User: The target is a DUF6673 family protein from Paraclostridium bifermentans.

Target sequence: MIKINGVELEFDAYDADQIEKIEKVSKKIDEIDIPEGSSWSQIIRLRCEGIFNFFDTVFGEGTAYKVFEGKANLTKCNLILADFLDQAGEEIKKTNEEMDKRFNKFSPNRAQRRAKK

Starting nanobody, numbered sequentially: QVQLQESGGGLVQPGGSLRLSCAASGFISVASAMGWFRQAPGKEREFVAASSWTGVNTNYADSVKGRFTISTDNAKNTVYLQMNSLNSGDTAVYYCAAFSALEQYLGFNEDDIYWGQGTQVTVSS

Computed backbone of the complex, before any changes:
């Protein structure tokens, strides 16, 4: 469970479908086409809409509205997305460390675990 | 299209220090992280360190923890690697890398990583 801007979002570091969505939509944010001649306000809206799409894709339609209330403030949208990604990173790190501790209890050494991919 | 340029490599004595810099050109969003890999002669390229866009989350290979520090300057799209207490095992070509923010925890896909050209670090007496 990750809380951002007052909204609780279910995050599961070992949910393959959720993680796949995050990986795919993160690349789309970096690949947003900004039409030549776009005004600054148009650029702000396009980049914010990419961030809205991130949350709606990963957590379901309507999520971005709960988090952002339709407000296209690029600085705030960036900070909220960065906060989510930092929390998600910490959850993945904690989960991986806990699984390593449990599996090391049953495994002869860590080299054998890495060889299994 | 992101391009990465490393600097700061060189020759240093054991126990010495170096600071590597990597400047990114092109767009890098908060959905990305930057970091460093290294490759010693005859070995596979290995992860060294990564930082989230904010700098709040950092991750280090066990072999460099406590000796290396990664930091970021988002105003300049630049990541730094401060390398202290260097030893002969740190001799390698160091590559700057940019990748999806969570990839450092989920497993790297080398096809999705943007690589710099590399900078040589040599630790010798």

All structures and effects discussed here come from computation, not from experiment.

In the first trial, does L106T make the nanobody bind more tightly or more loosely?

Reply: Neither; it is predicted to bind about as well. The binder's Leu106, in CDR3, packs against target Ile19 and Ile92. In a shifted pose, threonine keeps Ile19 and trades Ile92 for a hydrogen bond to Glu23, apparently an even exchange. The starting design remains the parent, the best so far.

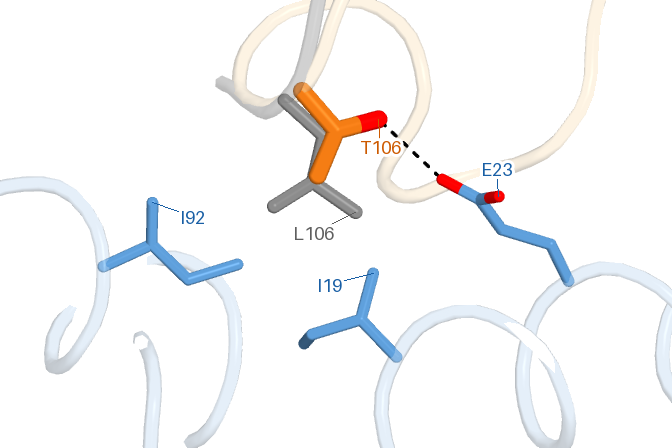
L106T, with the old side chain gray, the new one orange, and target Ile19, Glu23 and Ile92 blue. Dashes in these pictures mark polar contacts in a single prediction; only those that persist from model to model count as bonds in the text.

User: Is L106F affinity-enhancing, affinity-reducing or neutral?

Reply: Neutral, as modelled, so it is not kept. The pose shifts, but phenylalanine covers the same two target isoleucines as leucine, and its extra bulk seems to add nothing.

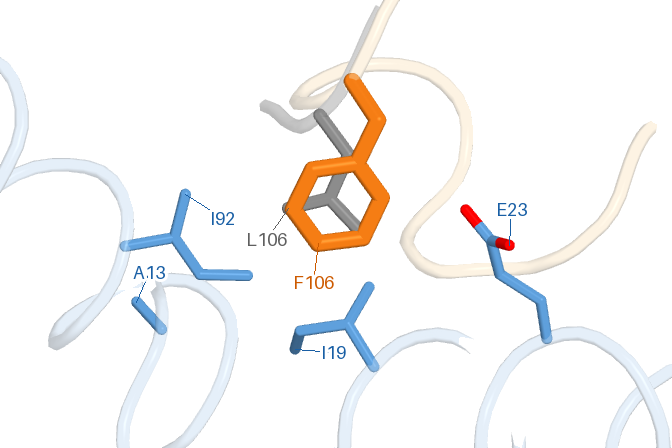
L106F beside target Ala13, Ile19, Glu23 and Ile92.

User: Is binding preserved with S52K?

Reply: No, predicted binding falls sharply. Ser52, in the binder's CDR2, hydrogen-bonds to target Asp86. Lysine could complement that acid, but the model finds no reliable placement for this variant. Perhaps the position only has room for a short side chain.

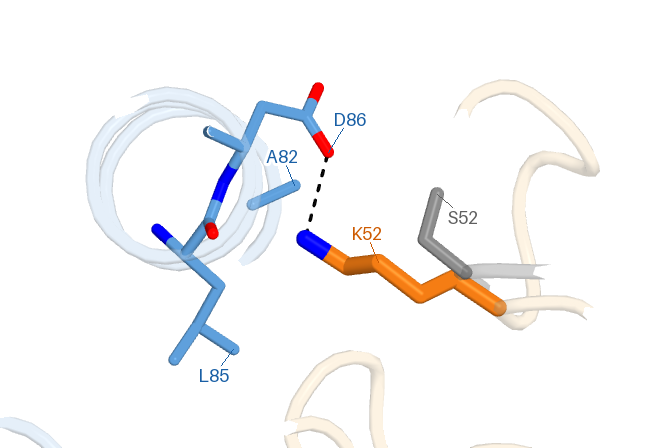
S52K beside target Ala82, Leu85 and Asp86.

User: Does I28T hold the target more firmly than the parent does?

Reply: No, about as firmly in the prediction. Ile28, in the binder's CDR1, only grazes target Asp30, and threonine makes no lasting contact, so little seems at stake. The parent stands.

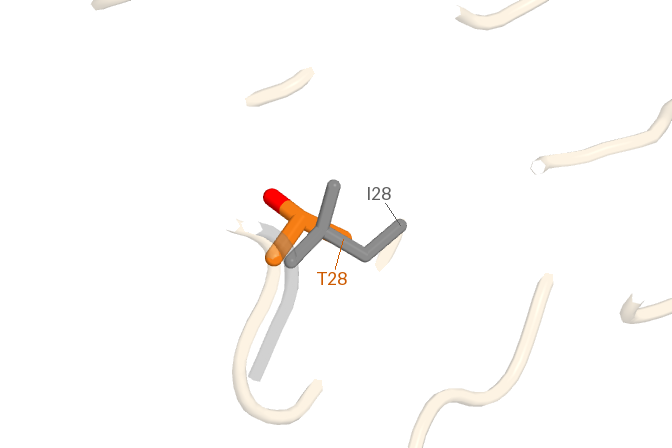
I28T, with no target residue near enough to draw.

User: Would F27Y with V56R strengthen the grip?

Reply: Yes, predicted binding strengthens, making this the new parent. Binder Phe27 lies against target Asp30 and Arg47; tyrosine keeps only Arg47. Binder Val56 rests on target Asp86, whereas arginine brushes Asp83 and Asp86. The pose shifts, bringing binder Trp53 onto target Ala82. A positive charge near those acids plausibly helps, but neither mutation can be credited alone.

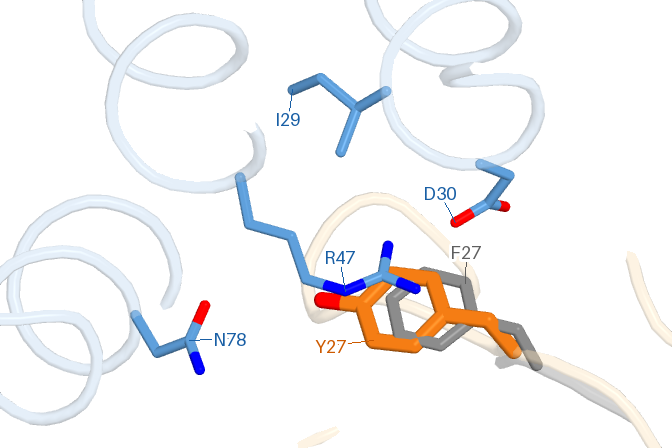
F27Y beside target Ile29, Asp30, Arg47 and Asn78.

User: Do Y27F, S100G and F108P together undermine the parent?

Reply: Yes, they lower predicted binding and are dropped. Phe27 regains target Asp30, while glycine gives up Ser100's light touch on target Glu23, Lys27 and Ser26. Binder position 108 has no stable contact either way. The pose moves, separating binder Ala31 from target Ile29 and binder Trp53 from target Ala82. Glycine and proline may alter CDR3's shape.

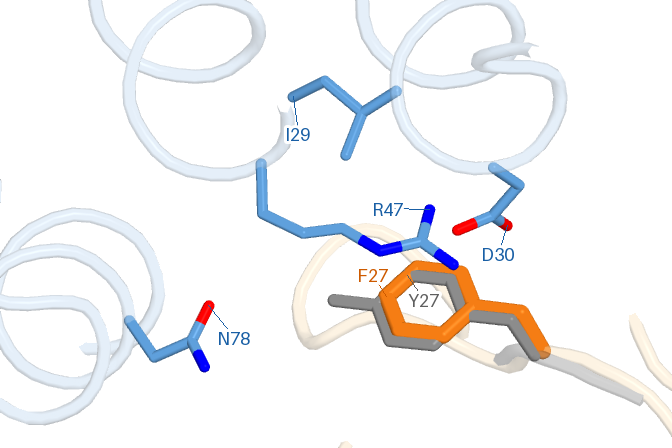
Y27F beside target Ile29, Asp30, Arg47 and Asn78.

User: With A101T and F108W, is binding tighter or looser?

Reply: Much looser, the model predicts. Binder Ala101 just reaches target Leu85, whereas threonine hydrogen-bonds to Asp86. Trp108, like phenylalanine, finds no steady partner. The binder shifts, its Ala31 leaving target Ser26 and its Trp53 leaving target Ala82. The added bulk may disturb the fit more than one hydrogen bond can repay.

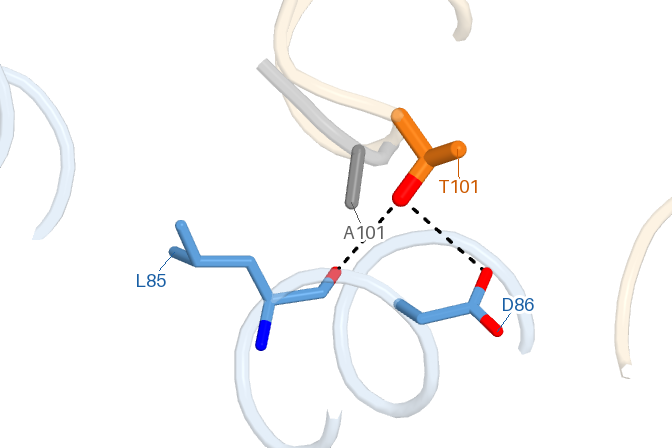
A101T beside target Leu85 and Asp86, with the old binder overlaid on the new pose.

User: How would you classify S32R, F108I and I113N together?

Reply: As affinity-enhancing in the prediction, so all three carry forward. Binder Ser32 hydrogen-bonds to target Asp30. Arginine instead forms a salt bridge there, and also lies along target Lys27 and hydrogen-bonds to its backbone. Binder positions 108 and 113 previously had no steady contacts; now Ile108 skims target Ala111, Arg114 and Ala115, and Asn113 hydrogen-bonds to target Lys27. The new polar links probably outweigh the contacts lost as the pose shifts.

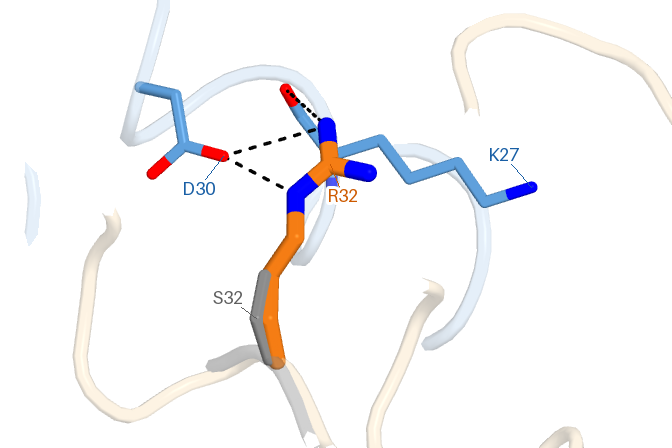
S32R beside target Lys27 and Asp30.

User: Does binding survive A31V, R32Y and R56K?

Reply: Only in reduced form, as computed, so the parent stays. Val31 extends alanine's packing from target Ser26 to Ile29 and Leu85, and Lys56 rests on target Asp86 as arginine does. Tyr32 hydrogen-bonds to target Asp30 but gives up the salt bridge and the hold on target Lys27, which may be the main cost.

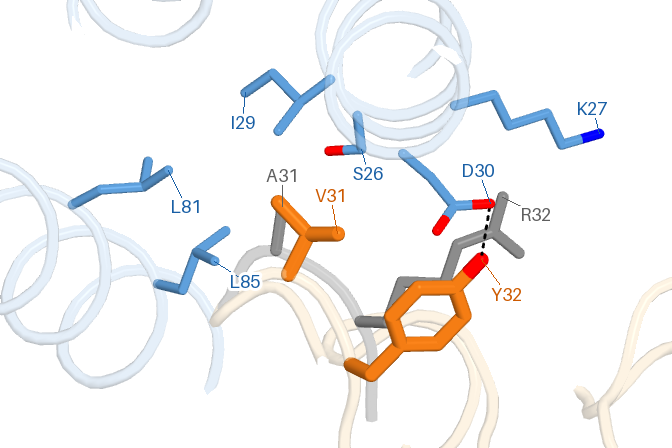
A31V and R32Y beside target Ser26, Lys27, Ile29, Asp30, Leu81 and Leu85.

User: Is the target held more firmly with I28R, Y105N and I108S?

Reply: No, less firmly by prediction. Binder Tyr105 lies across target Gly89, Ile92 and Lys93, and the smaller asparagine loses all three. Arg28 and Ser108 also lose their predecessors' faint contacts. Removing the ring from that helix surface is the likeliest cause, though it is not tested alone.

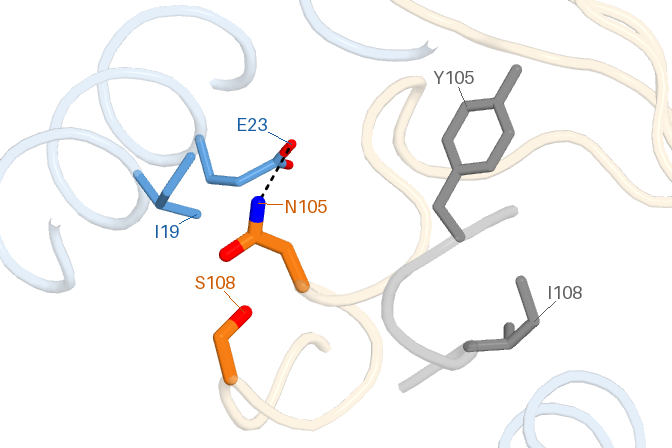
Y105N and I108S with target Ile19 and Glu23, the old binder overlaid on the new pose.

User: Would W53M with N113T improve the grip?

Reply: No, the modelled grip weakens. Methionine loses Trp53's packing on target Ala82, and threonine loses Asn113's hydrogen bond to target Lys27. Binder Arg32 also slips off that lysine. Any of these losses could contribute.

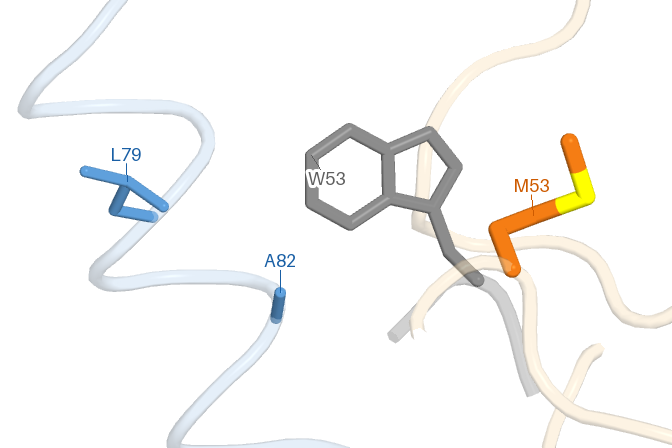
W53M beside target Leu79 and Ala82.

User: Do R56K and Y105K undercut the parent?

Reply: Yes, predicted binding declines. Lys56 preserves the contact with target Asp86, but Lys105 keeps only target Ile92, losing Gly89 and Lys93. A flexible chain probably covers this patch less well than a flat ring, although R56K may share responsibility.

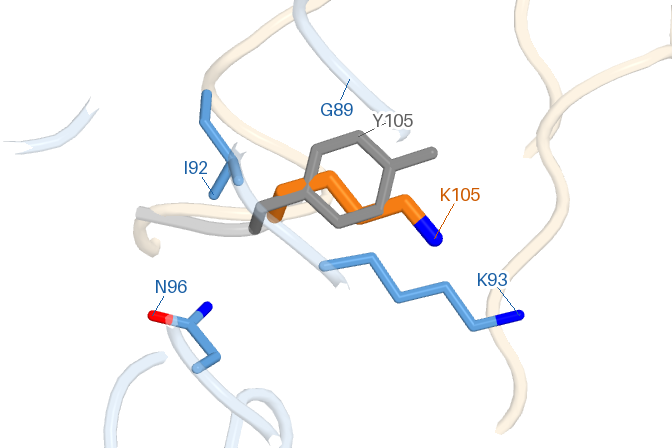
Y105K beside target Gly89, Ile92, Lys93 and Asn96.

User: Do T58S, S100K and Y105W tighten or loosen binding?

Reply: They are predicted to loosen it, which the mutated residues' contacts don't explain. Ser58 still grazes target Lys93, Lys100 still meets target Lys27, and Trp105 keeps tyrosine's packing while adding a backbone hydrogen bond to target Asn96. Pairing two lysines may be unfavorable, and the binder's CDR1 loses contacts with target Ser26, Ile29 and Asp30.

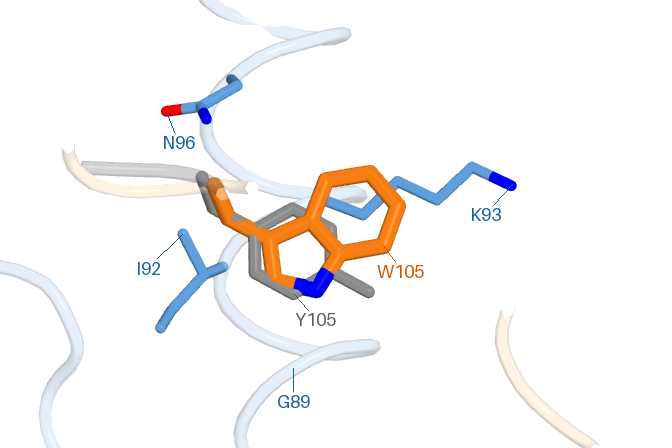
Y105W beside target Gly89, Ile92, Lys93 and Asn96.

User: Where does R32Y alone fall: enhancing, reducing or neutral?

Reply: Affinity-reducing, as computed, so arginine stays. Tyrosine merely rests on target Asp30, without the salt bridge or the contacts with target Lys27, and neighboring CDR1 contacts go too. This single mutation suggests that arginine's charge and reach both matter.

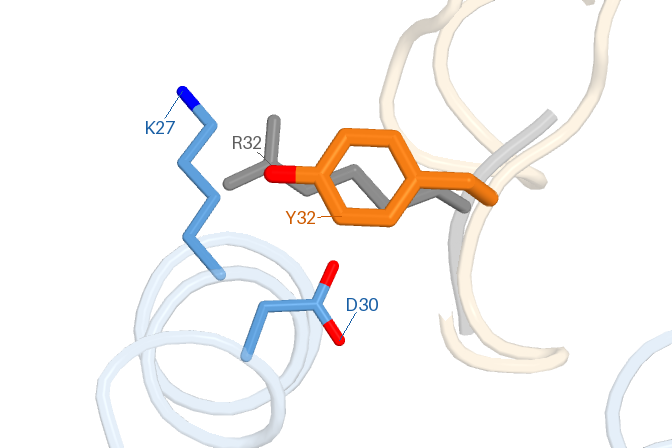
R32Y beside target Lys27 and Asp30.

User: Is binding preserved if L106T is made in the current parent?

Reply: Preserved and improved in the prediction, so it carries forward. Here binder Leu106 packs on target Ile92 and makes a backbone hydrogen bond to Arg114. Threonine loses that bond but hydrogen-bonds to target Glu23 while keeping Ile92. In the first trial it gave up Ile92, which may explain the difference. The gain comes even though binder Glu103 now sits near the like-charged Glu23.

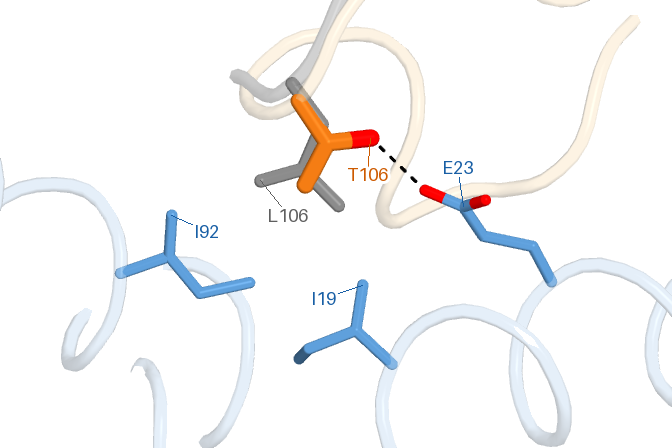
L106T beside target Ile19, Glu23 and Ile92.

User: Do W53I, T106S and N109R give a firmer hold?

Reply: No, a looser one is predicted. Isoleucine loses Trp53's contact with target Ala82. Ser106 keeps the bond to target Glu23 but, lacking threonine's methyl group, leaves Ile92. Binder Asn109 only skims target Lys27; arginine forms a salt bridge with Glu20 but approaches the positive Lys24. The lost packing may outweigh the new charge pairing.

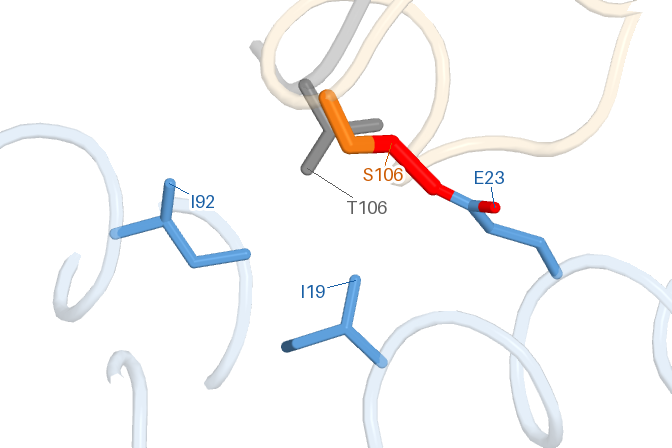
T106S beside target Ile19, Glu23 and Ile92.

User: Which design is best overall, and what does this target want?

Reply: The best carries F27Y, S32R, V56R, L106T, F108I and I113N. It has a confidently modelled interface and is predicted to bind far better than the start.

Final sequence: QVQLQESGGGLVQPGGSLRLSCAASGYISVARAMGWFRQAPGKEREFVAASSWTGRNTNYADSVKGRFTISTDNAKNTVYLQMNSLNSGDTAVYYCAAFSALEQYTGINEDDNYWGQGTQVTVSS

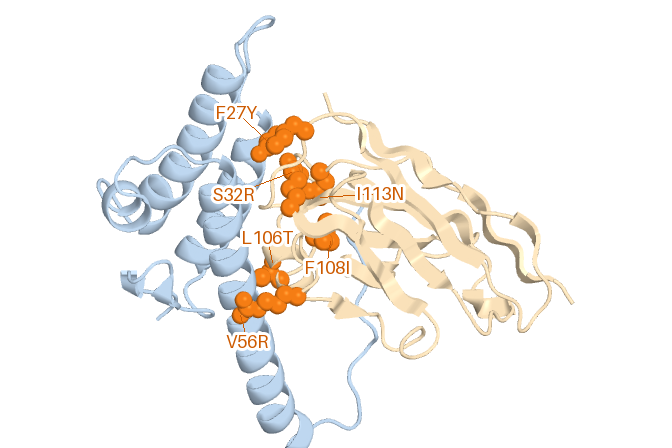
The final complex, with the target pale blue, the binder pale orange and the mutated side chains as orange spheres.

The predictions favor polar partners for the charges on the target's helices. Binder Arg32 spans target Lys27 and Asp30, with Asn113 also bonding to Lys27. Short hydroxyl side chains at binder positions 52 and 54, along with Asn57, hydrogen-bond to target Asp86, while Arg56 pairs with target Asp83 and Glu90.

They also favor keeping the nonpolar surfaces covered: binder Trp53 on target Ala82, Leu102 on target Ile22, Ala88 and Ile92, and Tyr105's ring across target Gly89, Ile92 and Lys93. Binder Thr106 serves both needs, reaching target Glu23 and Ile92.

The clearest binder mutations to avoid are lysine at 52 and tyrosine at 32. Enlarging Ala101, replacing Trp53 and removing the ring at 105 also look unfavorable, though that evidence comes only from combined mutations.